Client: An arginine sits on a loop of my target, within reach of several acidic side chains on my 70-residue minibinder. The target is a zinc finger DksA/TraR C4-type domain-containing protein from Microbacteriaceae.

Target sequence: MTGIAERATTTTSLTARQLTALRVHLVSDRERTDGVITQLIGEMDAFVSARRDTSTDDEHDPEGPTLAFERSQSEAMLSQARQHLRDIDGALLRMDEGRYGRCTSCTGEIALGRLQARPQSPLCISCAGRLR

Starting binder: SKEEVQLAIDEVQDQFNILNIVSEEVDKERIKLDAAPLEEIMKDFSGEDKKIVRDFFEEQKEKYIKKMNQ

The predicted pose of the binder on its target:
């Protein structure tokens, strides 16, 4: 059981069909993430322009705190989207180089279920927890 | 352990952060696919610890669905 179970149970040897499906998933996510990044950059530029047009010495500027809040949300989402894009591009590169499916930290195989849910992940679940 | 529960919580948060980025509509299949890794993390958790994580998952799922339907 141990030898066969390890190969059958713990292996992340992905079939060509599985790799193709995961690549399609990554490409689709990349397109959406790119679009979100572009949109957020445009929103950030609009916030900057709105601040320049608003008098900074107006003690009763009721939109100032609202604009700061909206900018803060956009910055957080932009940071998350950029990191996600980096993870996607790293995963696609690893596929092109034949290294996809192994944790970049410990070199262990990443469970298939994790890759099906998060094809962009460079790390197995154990290493992901360690780095947080 | 507290570290293991926090790992599961962090994975749920990451799941819904990503879904909020990549989804134009509620993606029930992707939510289901993300649940399997969560159950693997929790397989040896106490019933109390499982409930903590599952309650957090349902809370994030409800927030996600509500946001996408707006």
């Amino acid at each position: 059981m141990t030898g066969i179970a390890e190969r059958a149970t713990t292996t992340t040897s992905l079939t060509a069909r599985q790799l193709t499906a995961l690549r399609v998933h990554l490409v689709s996510d990349r397109e959406r993430t790119d679009g979100v990044i572009t949109q957020l950059i445009g929103e950030m530029d609009a916030f900057v322009s709105a601040r320049r047009d608003t008098s900074t010495d107006d003690e009763h500027d009721p939109e100032g705190p609202t604009l700061a809040f909206e900018r803060s949300q956009s910055e957080a989402m932009l940071s998350q989207a950029r990191q996600h894009l980096r993870d996607i591009d790293g995963a696609l590169l690893r596929m092109d180089e034949g290294r996809y499916g192994r944790c970049t930290s410990c070199t262990g195989e990443i469970a298939l279920g994790r890759l099906q849910a998060r094809p962009q992940s460079p790390l197995c679940i154990s290493c992901a927890g360690r780095l947080r | 352990s507290k570290e293991e529960v926090q790992l599961a919580i962090d994975e749920v948060q990451d799941q819904f952060n990503i879904l909020n980025i990549v989804s134009e509509e509620v993606d029930k299949e992707r939510i289901k696919l993300d649940a399997a890794p969560l159950e693997e993390i929790m397989k040896d958790f106490s019933g109390e610890d499982k409930k903590i994580v599952r309650d957090f998952f349902e809370e994030q799922k409800e927030k996600y669905i509500k946001k996408m339907n707006q």

Consultant: That is target Arg118, which forms salt bridges with binder Glu11 and Asp14. The binder's first helix also lays Ile18 and Ile21 against the target's helices, while its second touches target Gly113, Ala117 and Ile125. All structures and binding outcomes here are computed, not measured.

Client: The first step is p.Pro37Leu, in the second helix, where proline rests on target Gly113 and Ala117. Would this variant be preferred over the start?

Consultant: Yes, it is predicted to bind far better, and becomes the baseline for further mutations. Leucine lies against target Arg114. Removing proline may also steady the helix.

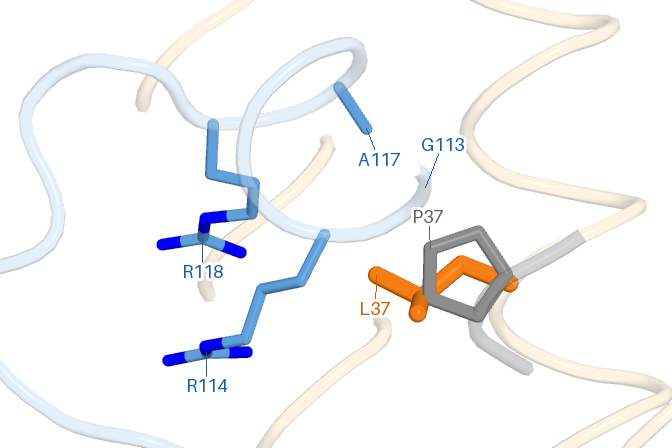
The p.Pro37Leu site, with the old side chain gray, the new one orange, and target Gly113, Arg114, Ala117 and Arg118 blue. Each close-up shows one of several predicted models, with close polar atoms joined by dashes; only those that persist from model to model count as bonds in the text.

Client: Next come p.Gln15Asp, p.Lys28Glu and p.Met68Ile, one per helix. Gln15 grazes target Arg118; the others make no lasting contact. Would these raise or lower binding?

Consultant: Neither; predicted binding is about unchanged, so the baseline stays. Asp15 forms a salt bridge with target Arg118, but an exposed charge pair may barely repay the cost of shedding water.

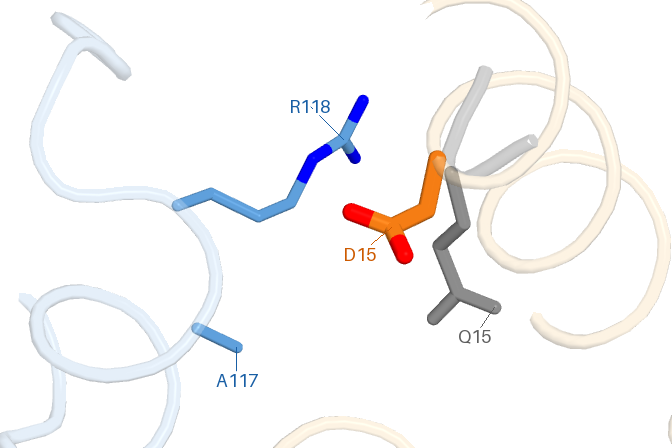
The p.Gln15Asp site with target Ala117 and Arg118.

Client: Binder Glu11 pairs with target Arg114, Arg118 and Arg132 and touches Ile125. Ile18 meets target His84, and Glu24, in a binder loop, meets target Arg32. Is binding diminished with p.Glu11Phe, p.Ile18Tyr and p.Glu24Lys?

Consultant: Yes, diminished in the prediction. Tyr18 gains a hydrogen bond to target Asp29, but Phe11 keeps only target Ile125 and Lys24 hardly reaches Arg32. Removing acids from beside arginines probably outweighs the gain.

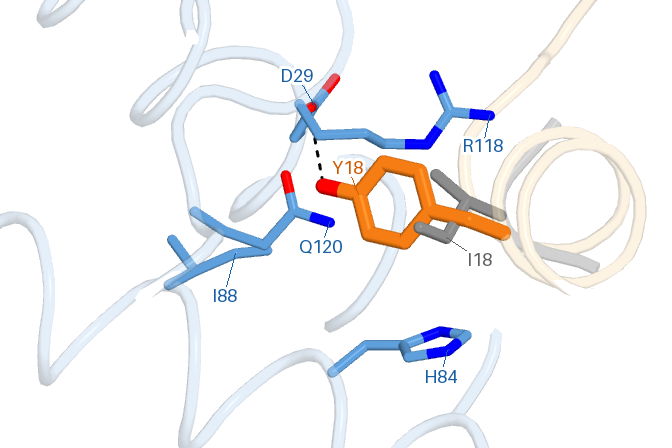
The p.Ile18Tyr site with target Asp29, His84, Arg118 and Gln120.

Client: What is your best estimate for p.Ile18Val with p.Leu33Tyr? Ile18 leans on target His84, and Leu33, in the second helix, on target Gln116 and Ala117.

Consultant: They weaken binding greatly, by this estimate. Both replacements keep those partners, while binder Glu11 loses its bridge to target Arg132 and Glu24 gains one to target Arg32. These contacts don't readily explain so large a drop.

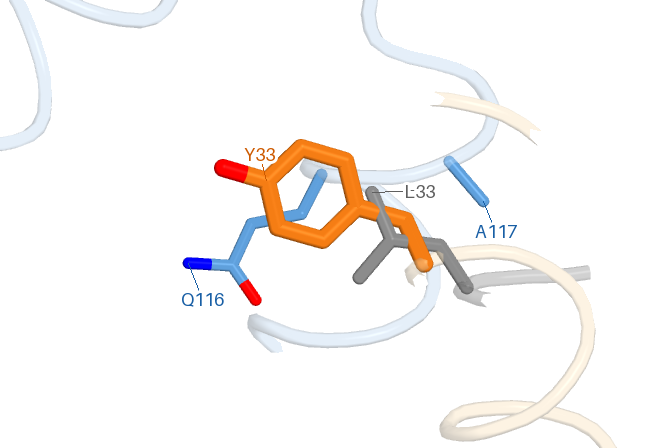
The p.Leu33Tyr site with target Gln116 and Ala117.

Client: Binder Ile21 nestles among target Thr33, Gln80, Ala81 and His84. Would p.Ile21Gln be preferred over the baseline?

Consultant: No, the baseline is predicted to bind far better. The variant cannot be placed reliably on the target. A polar amide probably suits this sheltered spot poorly, giving up water without finding replacement hydrogen bonds.

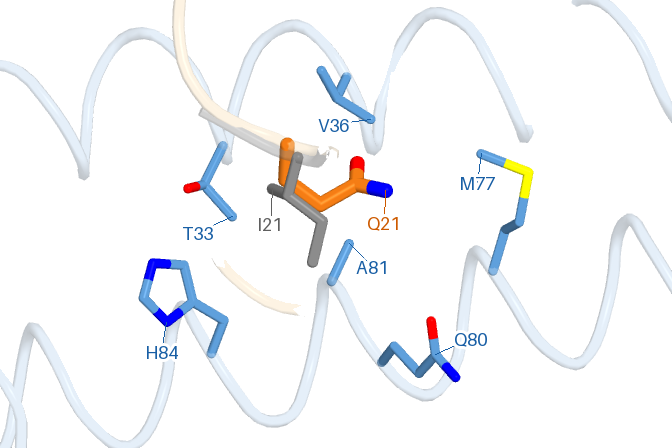
The p.Ile21Gln variant laid onto the earlier pose, among target Thr33, Gln80, Ala81 and His84.

Client: Early in the first helix, Leu7 touches target Gly129 and Asp10 touches target Arg132. Would p.Leu7Ser with p.Asp10Glu be expected to raise or lower binding?

Consultant: Neither; binding is expected to stay about level, and the baseline stands. Ser7 scarcely reaches Gly129, while Glu10 adds a salt bridge to Arg132. The effects may cancel, or both may be small.

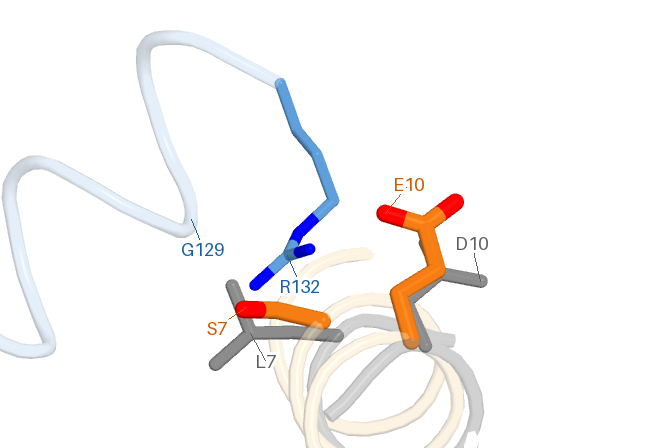
The p.Asp10Glu and p.Leu7Ser sites with target Gly129 and Arg132.

Client: Asn20, in the first helix, has no steady partner, and Leu37 rests on target Arg114. Is binding diminished with p.Asn20Leu and p.Leu37Asn?

Consultant: No; predicted binding is enhanced, and both mutations enter the baseline. Leu20 only brushes target Met77. Asn37 touches target Gly113 and Arg114 and hydrogen-bonds to the latter's backbone, while binder Gln15 gains a hydrogen bond to the backbone of target Ala117. Those bonds may help, though this step cannot separate the mutations.

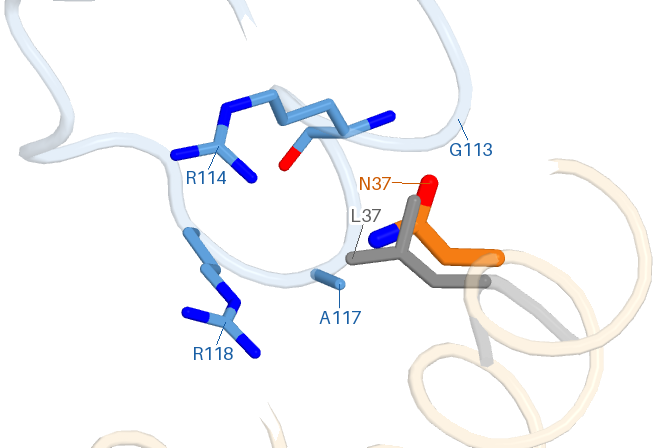
The p.Leu37Asn site with target Gly113, Arg114, Ala117 and Arg118.

Client: Take p.Asn37Leu alone, replacing that asparagine against target Gly113 and Arg114. Does it strengthen, weaken or preserve binding?

Consultant: It weakens binding sharply, by this estimate. Leucine still touches Arg114, but both of those backbone hydrogen bonds disappear. Since binder Leu20 remains, this isolates the value of Asn37, whose small amide seems suited to the exposed target backbone.

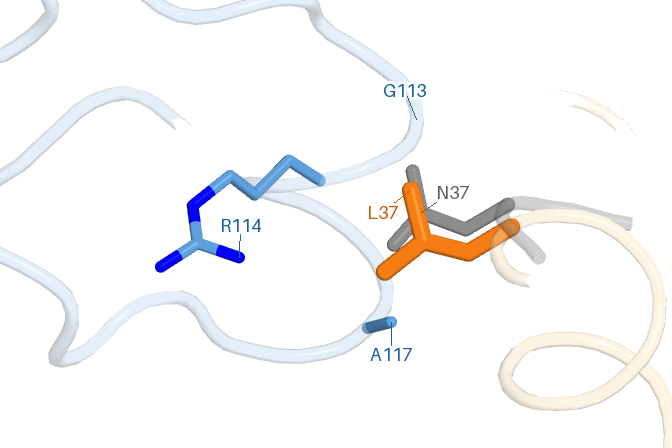
The p.Asn37Leu site with target Gly113, Arg114 and Ala117.

Client: Along the first helix, Leu7 now touches target Ile125 and Gly129, Gln15 meets target Ala117 and Arg118, and Val22 meets target Asp29. Would a variant with p.Leu7Tyr, p.Gln15Trp and p.Val22Arg be preferred?

Consultant: No, modelled binding is far better for the baseline. No dependable arrangement emerges for this complex. Three larger side chains may crowd the interface, but none can be blamed individually.

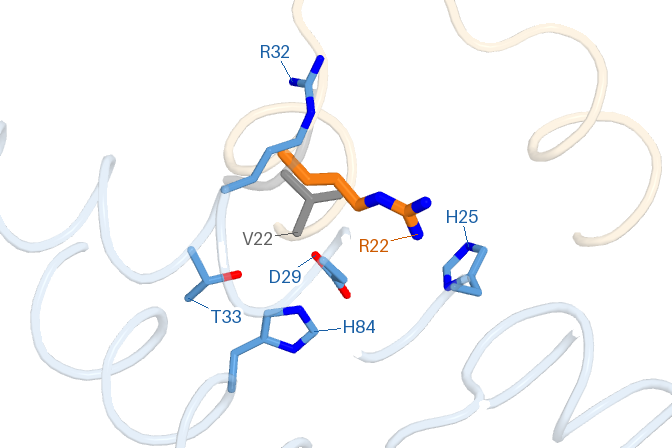
The p.Val22Arg site with target His25, Asp29, Arg32, Thr33 and His84.

Client: Would p.Leu7Phe alone, at that contact with target Ile125 and Gly129, raise or lower binding?

Consultant: Neither; the prediction is about the same, so leucine stays. The ring lies across target Ala128, Gly129 and Arg132. Elsewhere, binder Ile21 gains target Val36 while binder Asp14 loses its bridge to Arg132, among shifts that may balance out.

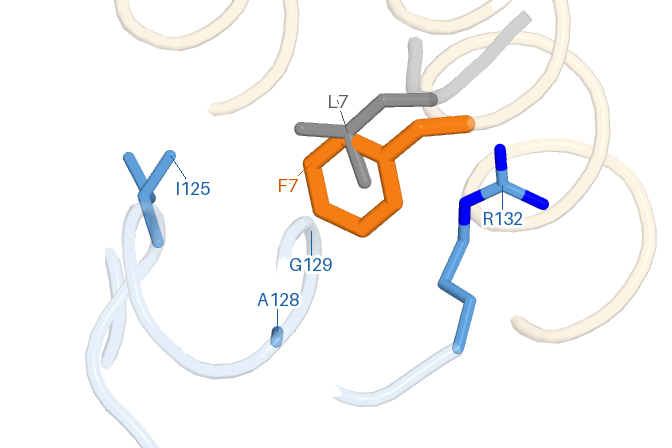
The p.Leu7Phe site with target Ile125, Ala128, Gly129 and Arg132.

Client: Binder Leu20 skims target Met77, and Asp34, in the second helix, pairs with target Arg118. Is binding diminished with p.Leu20Val and p.Asp34Pro?

Consultant: Yes, greatly diminished, as computed. Val20 settles against Met77, but Pro34 loses the salt bridge and only grazes target Ala117. Binder Glu11 and Gln15 also lose hydrogen bonds. Proline may distort the helix, although its effect is not isolated.

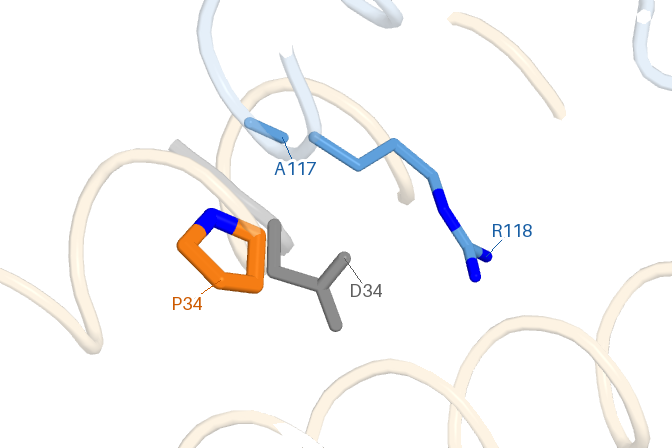
The p.Asp34Pro site with target Ala117 and Arg118.

Client: How do you estimate p.Asn37Met, given asparagine's contact with target Gly113 and its bond to the Arg114 backbone?

Consultant: It weakens predicted binding by a wide margin. Methionine touches target Arg114, Ala117 and Arg118, yet the backbone bonds from binder positions 37 and 15 vanish. As with leucine, nonpolar contact seems a poor substitute for the compact amide.

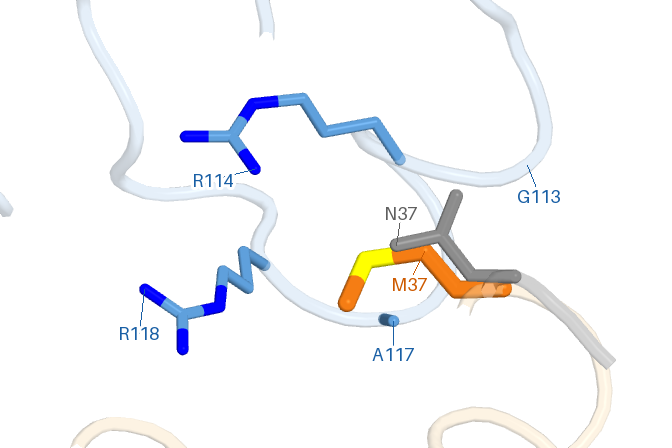
The p.Asn37Met site with target Gly113, Arg114, Ala117 and Arg118.

Client: Binder Asp10 and Asp14 both pair with target Arg132, and Leu33 covers target Gln116 and Ala117. Would p.Asp10Trp, p.Asp14Gln and p.Leu33Lys together be preferred?

Consultant: No, the baseline is expected to bind far better. The variant's placement is too uncertain to read contacts from. Removing two acids and adding a lysine plausibly works against this arginine-rich surface.

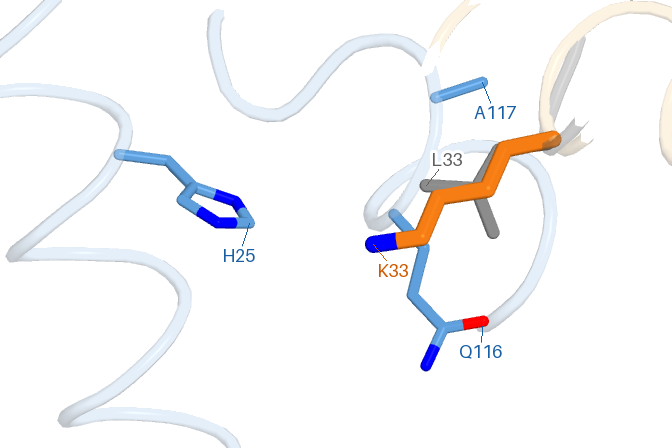
The p.Leu33Lys site, with the variant laid onto the earlier pose beside target His25, Gln116 and Ala117.

Client: This step combines p.Leu7Phe, p.Gln15Asp and p.Asp34Tyr. Leu7 touches target Ile125 and Gly129, Gln15 meets target Ala117 and Arg118, and Asp34 bridges to that same arginine. Would they raise or lower binding?

Consultant: Raise it, the prediction says, and all three join the baseline. Phe7 covers target Ala128, Gly129 and Arg132, Asp15 bridges to Arg118, and Tyr34 rests on Ala117. Perhaps Asp15 takes over the charge pairing, freeing position 34 for packing. Phe7 and Asp15 bring no gain in earlier steps, but Tyr34 is not tried alone, so credit goes to the combination.

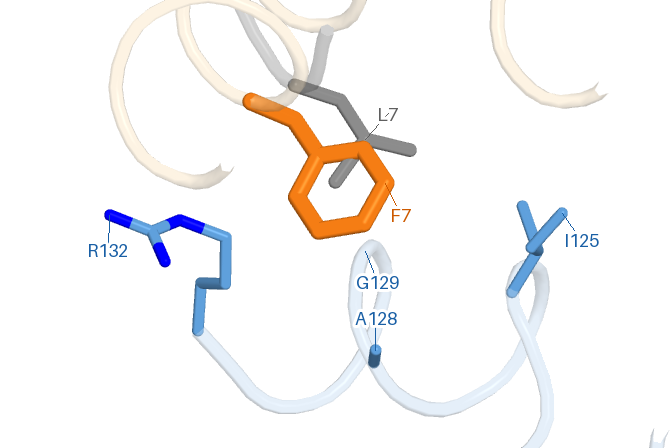
The p.Leu7Phe site beside target Ile125, Ala128, Gly129 and Arg132.

Client: With Phe7 on that patch, Glu11 pairs with target Arg114 and Arg118, and Leu33 touches target Gln116 and Ala117. Is binding diminished with p.Phe7Tyr, p.Glu11Gln and p.Leu33Ser?

Consultant: Yes, modelled binding falls. Tyr7 loses target Arg132, and Ser33 loses target Gln116. Gln11 keeps a backbone hydrogen bond with Arg118 but neither salt bridge, although binder Asp14 gains one to Arg118. Lost charge and reduced packing could both contribute.

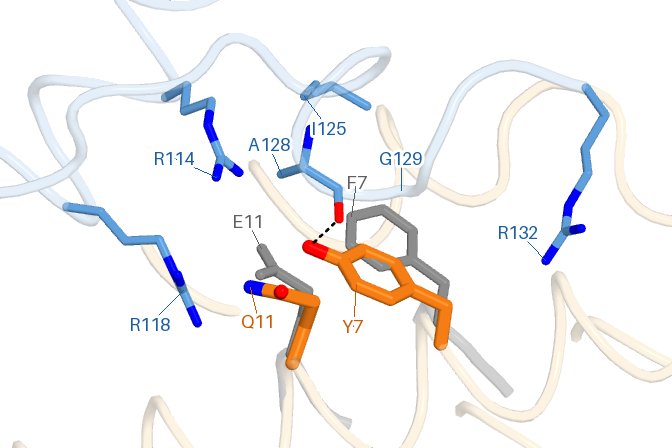
The p.Phe7Tyr and p.Glu11Gln sites with target Arg114, Arg118, Ala128, Gly129 and Arg132.

Client: Does p.Phe7Leu, taking the ring off target Ala128, Gly129 and Arg132, strengthen, weaken or preserve binding?

Consultant: It preserves binding, by this estimate, and the baseline keeps Phe7. Leucine touches target Ile125, Gly129 and Arg132, so either hydrophobic residue appears adequate. That points to binder Asp15 and Tyr34 for the earlier gain.

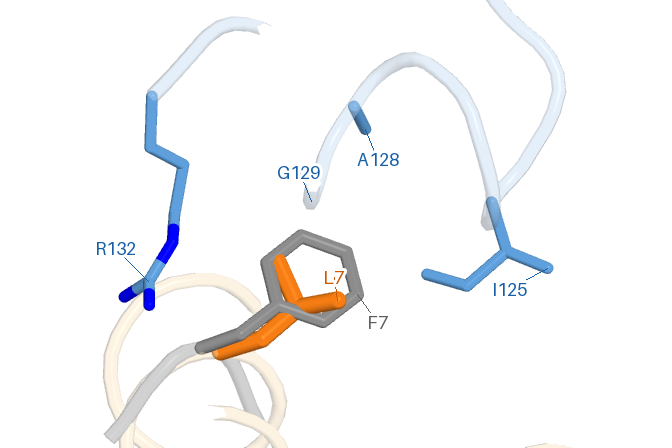
The p.Phe7Leu site with target Ile125, Ala128, Gly129 and Arg132.

Client: Binder Ile21 now sits among target Thr33, Val36, Gln80 and Ala81, and Asn37 against target Arg114 and Ala117. Would p.Ile21Met with p.Asn37Thr be preferred?

Consultant: No, the baseline is predicted to bind better. Met21 loses target Gln80, and Thr37 touches only target Gly113. Each keeps its broad chemical character, so shape probably matters at one or both positions.

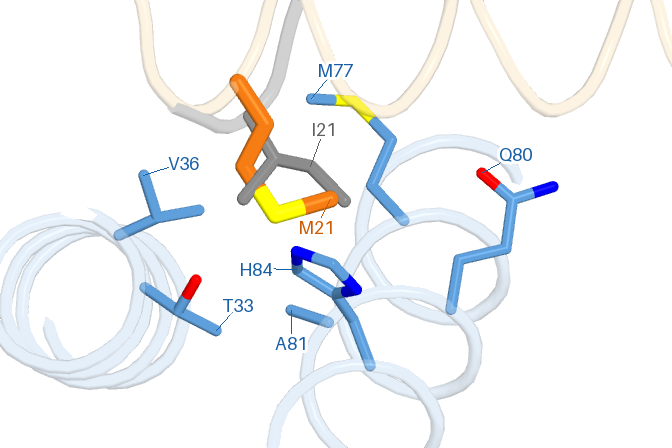
The p.Ile21Met site with target Thr33, Val36, Gln80 and Ala81.

Client: Which design ranks best overall?

Consultant: The one carrying p.Leu7Phe, p.Gln15Asp, p.Asn20Leu, p.Asp34Tyr and p.Pro37Asn. It is predicted to bind far better than the start, with a confidently modelled interface.

Its sequence: SKEEVQFAIDEVQDDFNILLIVSEEVDKERIKLYAANLEEIMKDFSGEDKKIVRDFFEEQKEKYIKKMNQ

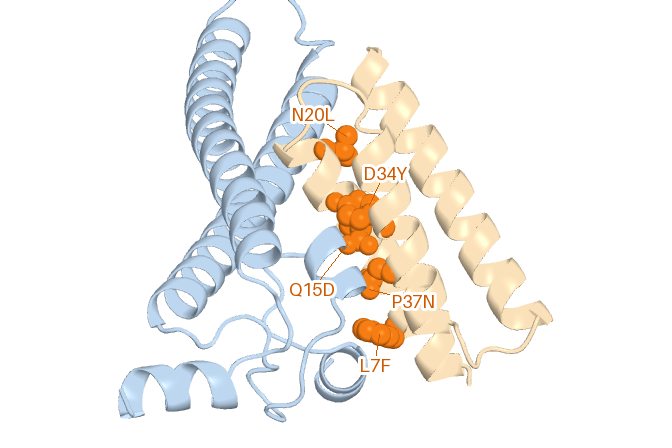
The final complex, with the target pale blue, the binder pale orange and side chains that differ from the start as orange spheres.

Client: What does this target want from a binder?

Consultant: The predictions favor acids facing its arginines: binder Glu11 for target Arg114 and Arg118, Asp15 for Arg118, Asp10 for Arg132 and Glu24 for Arg32. Binder Arg30 supplies the opposite pairing, with target Asp29. An added salt bridge does not guarantee a gain, though.

They also favor fitted hydrophobic packing, most clearly binder Ile21 between the target's helices. The best design also has Ile18 on target His84, Leu33 and Tyr34 on target Ala117, and Ile41 on target Ile125. Binder position 7 accepts leucine or phenylalanine. Position 37 does best with asparagine, although its backbone hydrogen bond is absent from the final model, so compact fit may matter too.

They argue against glutamine at binder position 21, and against proline, leucine or methionine at 37. More tentatively, since those mutations come in groups, they disfavor stripping acids from the first helix, putting proline at 34, replacing Leu33, or adding several bulky residues along the first helix.